The target is UPF0102 protein H0U97_09975, from Pseudomonadota.

Target sequence: MGKTQERGRWAEDLAVRHLRGLGLKELHRNYLCRGGEIDIIMQEKATLVFIEVRYRRSGLYGGACETLGATKKARLLRAASHYLWSRRGLVDAPCRFDLVAVEGEPHAPKIEWIKAAFDARG

Starting minibinder sequence: MKLLKELGKDFSKLSPKEKIKKLAKILKEKGLEESGTGMFEAHKAFAKEEFEKVGDEEKVIEAFIAFFEKIAEGASPEEAVEAFFKVLER

Predicted starting complex, target first:
């Protein structure tokens, strides 16, 4: 449990640093509401980007190509809705839901940024 | 923004039932923004109008989530609308 939480936090930190290096601005981390949560909220120009971060230790399979499942989509939708309505000045901003998949060990991580993962055909 | 063009100028004048039926049809027929982002934009457009009286945004959010889950499962627009109102009207 402790190492799993440390890797989750590390993966989130890595995702934020990666996306900041690509020009996104950090707005919030670990946004929580009843029945929903979002790992990272960032802004790419005018677009609000709601981000799920996934970490898995390296395996032999395709790694981080997974799409968001229906349960995760529902929790993301709930939290994103609550975030926007608590900040009504942002309600008209375009929104996107992304996945950042982090795989491997801290000394050799693999990062995959899947834009619009909420819209991926699964 | 692309969704707003598909909704037309009169969208805000539609009744709640007419709005969600139109949204369901557009989302299934056009595949706007590959659905997920477009569906969230549809929720924003709908919710913006439905808070006119009382803050029932939690029920509206819950209803939209039920609607979204049906569309994502490949259900018909009619089934998604039914799921939406089953939650909204309970």
């Amino acid at each position: 449990m402790g190492k799993t939480q440390e890797r989750g936090r590390w993966a989130e930190d890595l995702a934020v640093r990666h996306l900041r290096g690509l020009g996104l601005k950090e707005l919030h981390r670990n946004y929580l509401c009843r029945g929903g949560e979002i790992d990272i909220i960032m802004q790419e120009k005018a677009t609000l980007v709601f981000i799920e971060v996934r970490y898995r230790r390296s395996g032999l399979y395709g790694g981080a190509c997974e799409t968001l499942g229906a349960t995760k989509k529902a929790r993301l939708l709930r939290a994103a809705s609550h975030y926007l309505w608590s900040r009504r000045g942002l309600v008209d901003a375009p929104c996107r839901f992304d996945l950042v998949a982090v795989e491997g060990e801290p000394h050799a991580p693999k990062i995959e940024w899947i834009k619009a993962a909420f819209d991926a055909r699964g | 923004m692309k969704l707003l063009k598909e909704l037309g100028k009169d969208f805000s004048k539609l009744s709640p039932k007419e709005k969600i039926k139109k949204l369901a049809k557009i989302l299934k027929e056009k595949g706007l923004e590959e659905s997920g982002t477009g569906m969230f934009e549809a929720h924003k457009a709908f919710a913006k109008e439905e808070f006119e009286k009382v803050g029932d945004e939690e029920k509206v959010i819950e209803a939209f989530i039920a609607f979204f889950e049906k569309i994502a499962e490949g259900a018909s627009p009619e089934e998604a609308v039914e799921a939406f109102f089953k939650v909204l009207e309970r």

All structures and binding effects here are model predictions, so experiments might tell a different story.

Problem: Up, down or flat: where does predicted binding go when the binder changes Lys44 to Trp?

Solution: Down. A large aromatic ring replaces a flexible, positive side chain in helix 3. Neither version settles into a reliable pose on the target, so contacts cannot explain the drop. The starting design remains the template, the best design so far, on which each change is made.

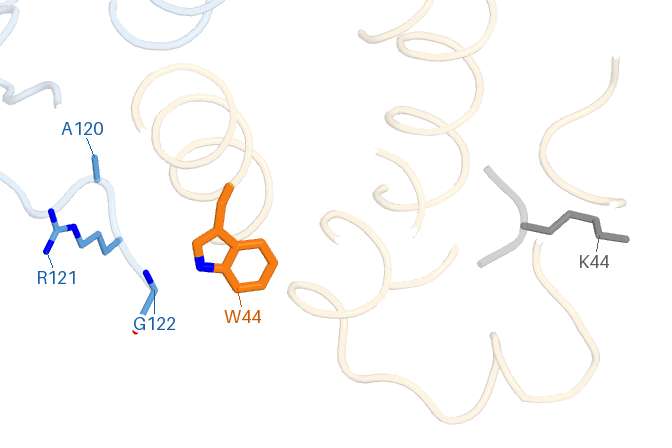
Lys44 to Trp, with the old binder laid onto the new pose, showing the old side chain in gray, the new one in orange, and target Ala120, Arg121 and Gly122 in blue. Here and below, any dashes link polar atoms that lie close in one sampled model; only those that persist from model to model count as bonds in the text.

Problem: Before Thr37 to Tyr goes on the order sheet, is it expected to hurt binding?

Solution: Yes, predicted binding suffers. This helix 3 position keeps a hydroxyl but gains a bulky ring. The binder's placement is uncertain both before and after, leaving the cause open.

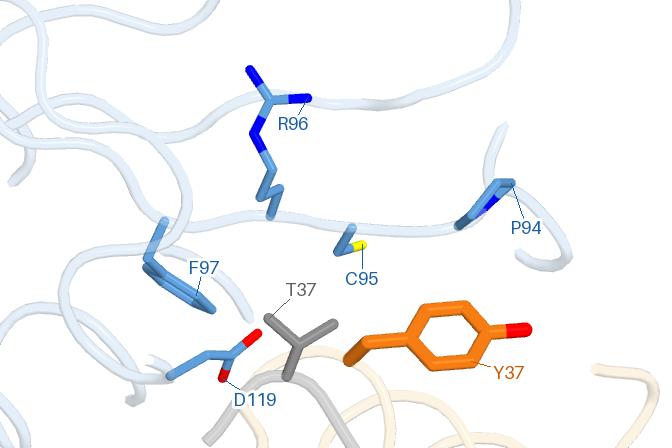
Thr37 to Tyr, shown with target Pro94, Cys95, Arg96, Phe97 and Asp119.

Problem: The budget covers only designs that improve predicted binding. Does Met1 to Leu qualify?

Solution: It doesn't; modelled binding goes down. One hydrophobic residue replaces another in the binder's opening loop, and there is still no dependable pose to interpret.

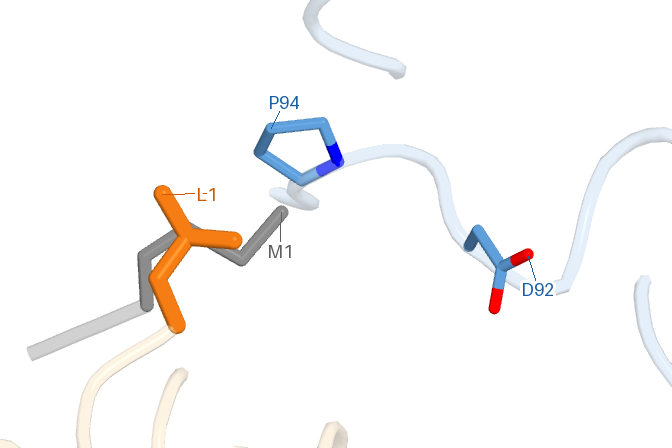
Met1 to Leu, shown with target Asp92 and Pro94.

Problem: Does Glu62 to Asp send predicted binding up or down, or leave it flat?

Solution: Up, by a lot. The binder now takes a well-defined pose, with Asp62 in helix 4 forming a salt bridge to target Arg78. Aspartate carries the same charge as glutamate on a chain one carbon shorter, so the benefit plausibly comes from where that charge is held. This design becomes the template.

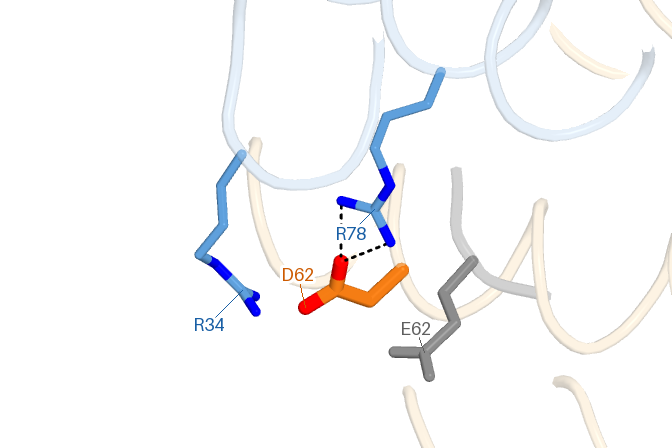
Glu62 to Asp, shown with target Arg34 and Arg78.

Problem: Would ordering His43 to Leu mean giving up predicted binding?

Solution: Yes, a great deal. In helix 3, His43 rests against target Ser81 and hydrogen-bonds to it. With leucine, the binder has no clear placement. Leucine's side chain cannot make that bond, which suggests that polarity matters here.

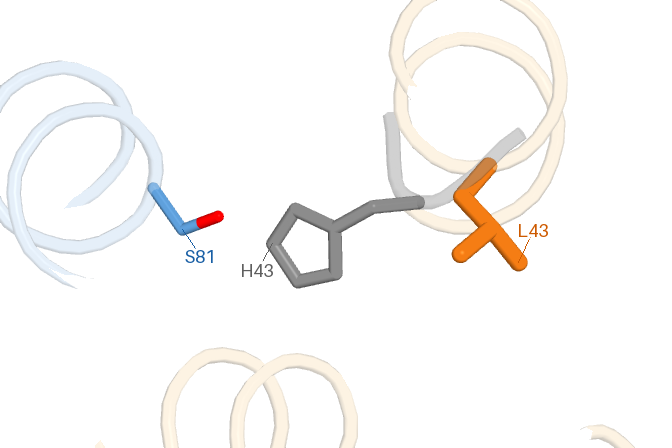
His43 to Leu, shown with target Ser81.

Problem: If only predicted gains get funded, does His43 to Arg plus Lys44 to Arg qualify?

Solution: It doesn't; computed binding falls. In helix 3, Arg43 only grazes target Ser81 and its neighbors, losing histidine's hydrogen bond. Lys44 lies against target Leu84 and bonds to the Ala93 backbone, whereas Arg44 bonds to the backbone of target Asp92. Binder Phe40 also leaves target Ser81. New contacts, including a salt bridge from binder Glu34 to target Lys73, apparently do not compensate, though neither change can be blamed alone.

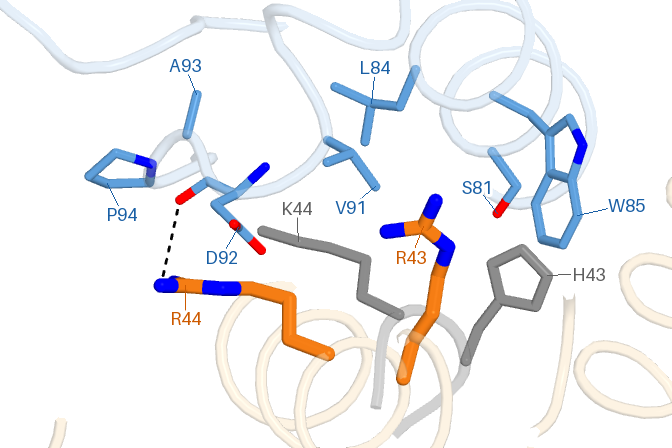
His43 to Arg and Lys44 to Arg, shown with target residues including Ser81, Leu84, Asp92 and Ala93.

Problem: Up, down or flat: what is the prediction for Thr37 to Lys?

Solution: Sharply down. Thr37 hydrogen-bonds to target Asp119 through both its backbone and its side chain, and with lysine the pose becomes unreliable. A positive charge near aspartate sounds attractive, but the site seems to prefer a short hydroxyl-bearing residue, consistent with the tyrosine result.

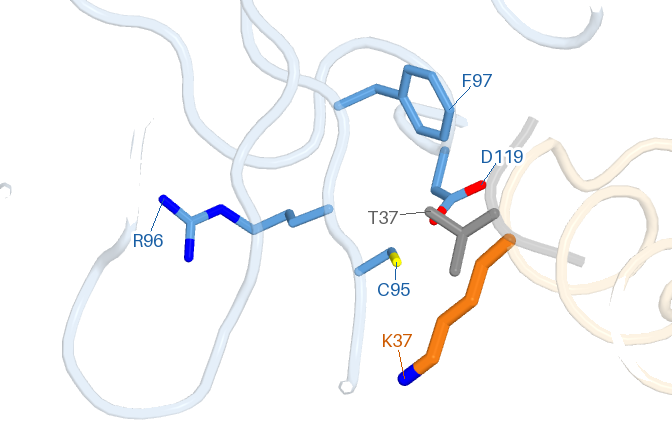
Thr37 to Lys, shown with target Cys95, Arg96, Phe97 and Asp119.

Problem: Before ordering Glu57 to Lys with Phe64 to Asp, should we expect binding to suffer?

Solution: Yes, modelled binding weakens. Both changes lie in helix 4. Residue 57 leans on target Trp85 either way. Phe64 has no lasting target contact, while Asp64 hydrogen-bonds to target Ser81 and Trp85. However, binder Thr37 loses its backbone bond to target Asp119, and binder Glu58 its bond to target His82. These losses may outweigh the gains, but the two changes' shares are unknown.

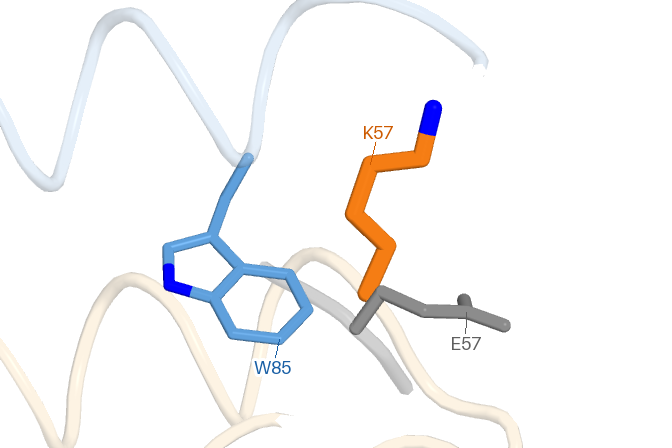
Glu57 to Lys, shown with target Trp85 and the old binder laid onto the new pose.

Problem: Does Ser35 to Val earn a place in a budget reserved for predicted improvements?

Solution: It doesn't; predicted binding drops steeply. Ser35, in the loop before helix 3, hydrogen-bonds to target Asp119. Valine has no hydroxyl to offer, and the binder no longer docks convincingly. The polar contacts around that aspartate probably help fix the pose.

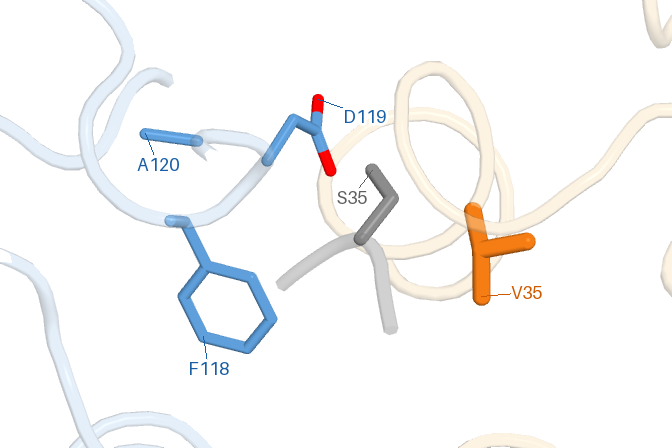
Ser35 to Val, shown with target Phe118, Asp119 and Ala120.

Problem: With Glu34 to Asn and Ile65 to Asp, is computed binding up, down or flat?

Solution: Up. In the loop, Asn34 loses the backbone hydrogen bond that Glu34 makes to target Lys73 and only brushes the surface. In helix 4, Ile65's packing against target Leu77 and Arg78 gives way to a salt bridge from Asp65 to Arg78. Binder Glu58 also pairs with that arginine, and binder Met39 meets target Leu77. Better charge matching may explain the gain, though neither change is tested alone. Both enter the template.

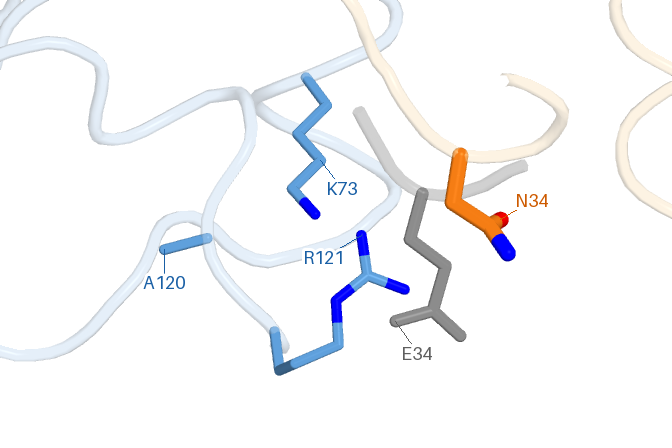
Glu34 to Asn, shown with target Lys73, Ala120 and Arg121.

Problem: Suppose Thr37 to Arg with Phe68 to Trp goes on the order sheet. Does it hurt predicted binding?

Solution: Yes, severely. In the template, Thr37 bonds to target Asp119, and Phe68 in helix 4 sits against target Leu77. With both enlarged, no trustworthy pose remains. This fits the other replacements of Thr37, but the tryptophan could also contribute.

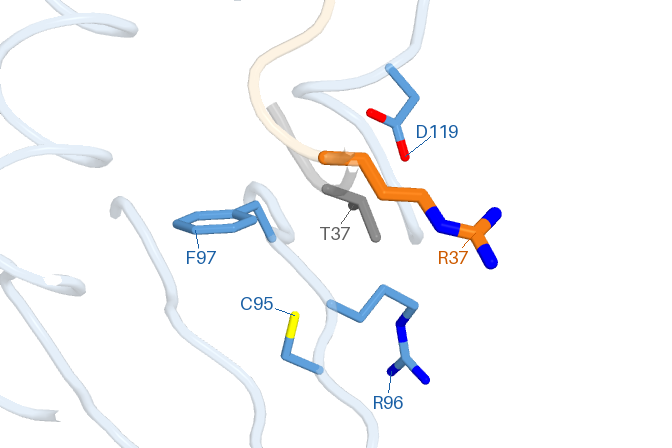
Thr37 to Arg, with the variant laid onto the earlier design's pose, shown with target Cys95, Arg96, Phe97 and Asp119.

Problem: There is money only for stronger predicted binders. Does Gly36 to Leu qualify?

Solution: It qualifies; modelled binding goes up. Gly36, in helix 3, offers just a backbone hydrogen bond to target Asp119. Leucine keeps it, nestles against target Lys73, Leu76, Phe97 and Phe118, and adds a backbone-to-backbone bond with Phe118. Binder Ser35 also gains packing against target Asp119. The new side chain appears to fill a largely hydrophobic patch that glycine leaves empty, and it joins the template.

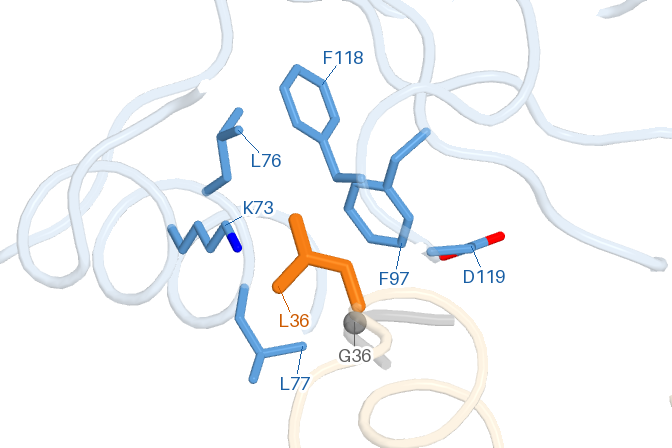
Gly36 to Leu, shown with target Lys73, Leu76, Leu77, Phe97, Phe118 and Asp119.

Problem: Up, down or flat: how do Glu57 to Val and Ile61 to Thr together affect predicted binding?

Solution: Far down. In helix 4, Val57 keeps contact with target Trp85 and adds His82, but loses glutamate's salt bridge to target Arg88. Ile61 spans target Arg78, Ser81, His82 and Trp85, while the smaller, more polar threonine reaches only Arg78. Binder Lys44 and Lys48 also part from target Val91. Lost charge pairing and lost packing could both contribute.

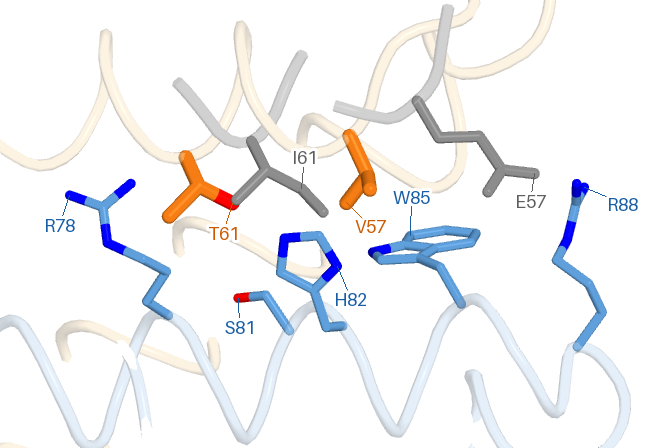
Glu57 to Val and Ile61 to Thr, shown with target Arg78, Ser81, His82, Trp85 and Arg88.

Problem: Before we order Lys48 to Glu with Asp65 to Ser, is there a predicted cost to binding?

Solution: Yes, computed binding declines. Lys48 in helix 3 forms a salt bridge with target Asp92. Glutamate still touches target Val91 but puts a negative charge beside that aspartate. Ser65, meanwhile, holds target Arg78 with a hydrogen bond in place of a salt bridge. Either loss of charge complementarity could be responsible.

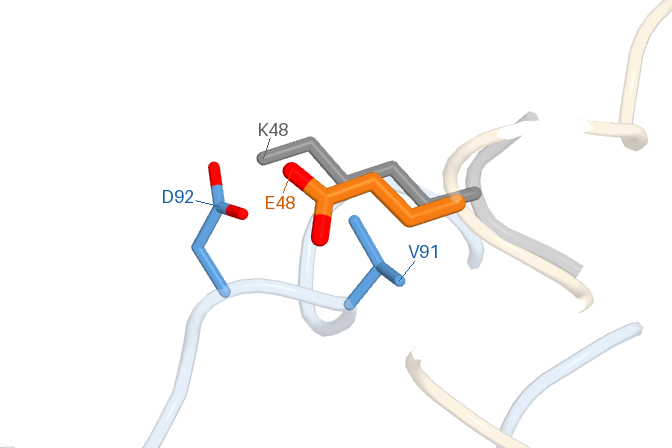
Lys48 to Glu, shown with target Val91 and Asp92.

Problem: On a budget limited to predicted gains, does Glu41 to Met with Glu58 to Leu make the cut?

Solution: It doesn't; predicted binding is much weaker. Residue 41 in helix 3 touches target Cys95 in both versions. Glu58 in helix 4 forms salt bridges with target Arg34 and Arg78 and a hydrogen bond to His82, while leucine merely skims His82. Losing that network is the likelier cause, although the paired changes leave this unproven.

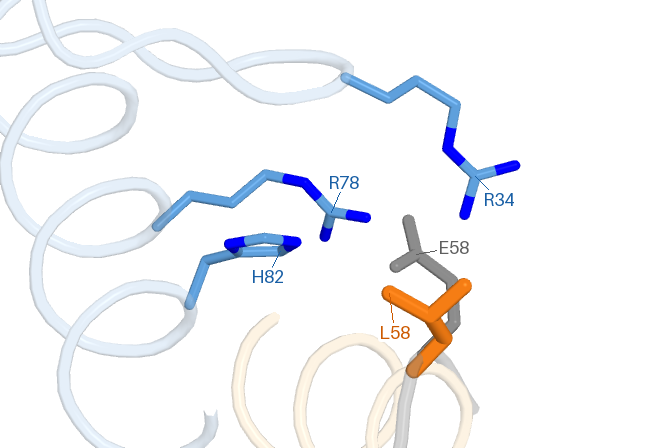
Glu58 to Leu, shown with target Arg34, Arg78 and His82.

Problem: Is modelled binding up, down or flat after Met39 to Tyr?

Solution: Down, by a wide margin. Both side chains reach from helix 3 to target Leu77. Farther along the helix, however, binder Lys48 and Phe51 lose contact with target Val91, and Phe51 loses its backbone hydrogen bond to target Arg88. The rigid ring may shift the helix where flexible methionine adapts.

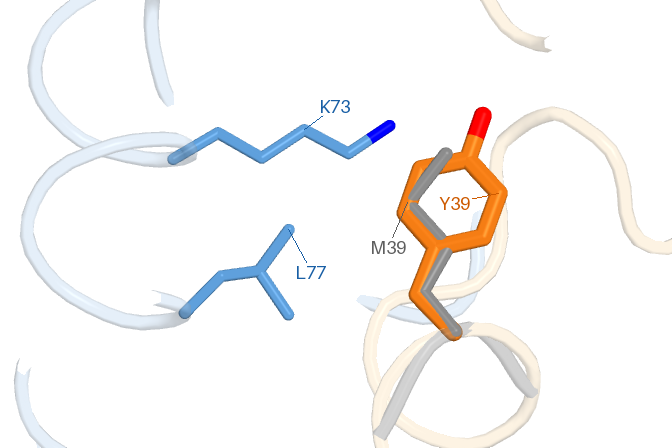
Met39 to Tyr, shown with target Lys73 and Leu77.

Problem: Before His43 to Met is ordered, is it predicted to hurt binding?

Solution: Yes, predicted binding suffers greatly. In this template, His43 hydrogen-bonds to target Ser81 and Trp85. Methionine still lies against Ser81 but makes neither bond, and binder Phe51 loses its backbone bond to target Arg88. Together with the leucine and arginine designs, this suggests that the site needs a compact side chain with well-placed hydrogen-bonding atoms.

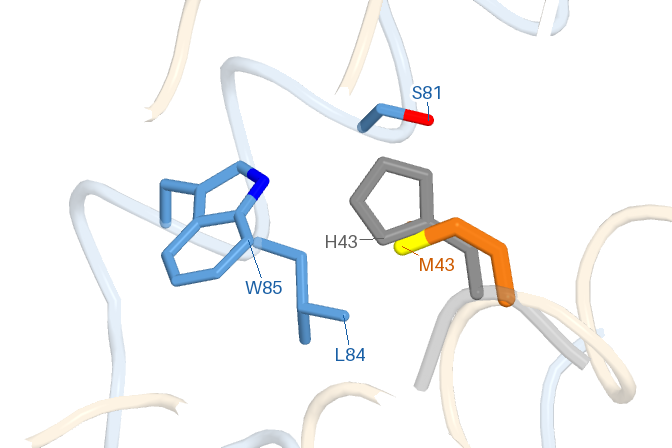
His43 to Met, shown with target Ser81, Leu84 and Trp85.

The best design overall carries Glu34 to Asn, Gly36 to Leu, Glu62 to Asp and Ile65 to Asp. It ranks far above the start in predicted binding, and its interface is modelled with confidence.

Final sequence: MKLLKELGKDFSKLSPKEKIKKLAKILKEKGLENSLTGMFEAHKAFAKEEFEKVGDEEKVIDAFDAFFEKIAEGASPEEAVEAFFKVLER

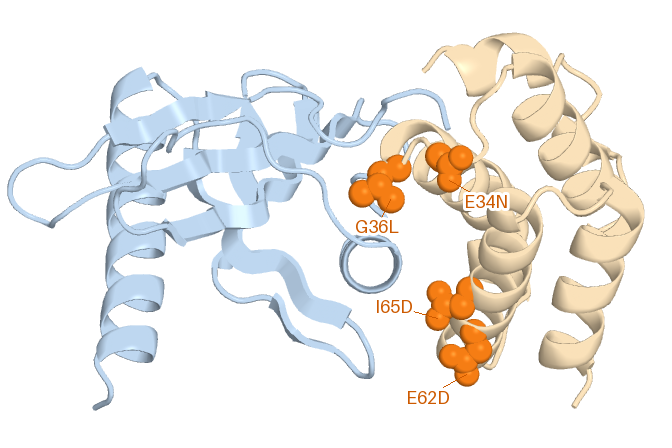
The whole final complex, with the target in pale blue, the binder in pale orange and the side chains that differ from the start as orange spheres.

Against this target, the predictions favor an acidic face on binder helix 4. Glu58, Asp62 and Asp65 surround target Arg78, the first two also reach target Arg34, and binder Glu57 pairs with target Arg88. Length appears to matter as well as charge, since aspartate does far better than glutamate at position 62. On helix 3 the preference reverses, with positive Lys48 facing target Asp92.

They also favor hydrophobic side chains that fit the surface. Binder Leu36 covers the patch around target Leu76, Phe97 and Phe118, binder Met39 and Phe68 meet target Leu77, and binder Ile61 lies along the target helix from Arg78 to Trp85. Binder Phe40 and Phe51 pack broadly too, though no design tests them.

Finally, the predictions favor compact polar residues at the hydrogen-bonding sites: binder Ser35 and Thr37 for target Asp119, and binder His43 for target Ser81 and Trp85. They argue against greasy or long replacements at those positions, a bulky ring at binder position 39, and designs that remove or reverse the charges in the salt bridges.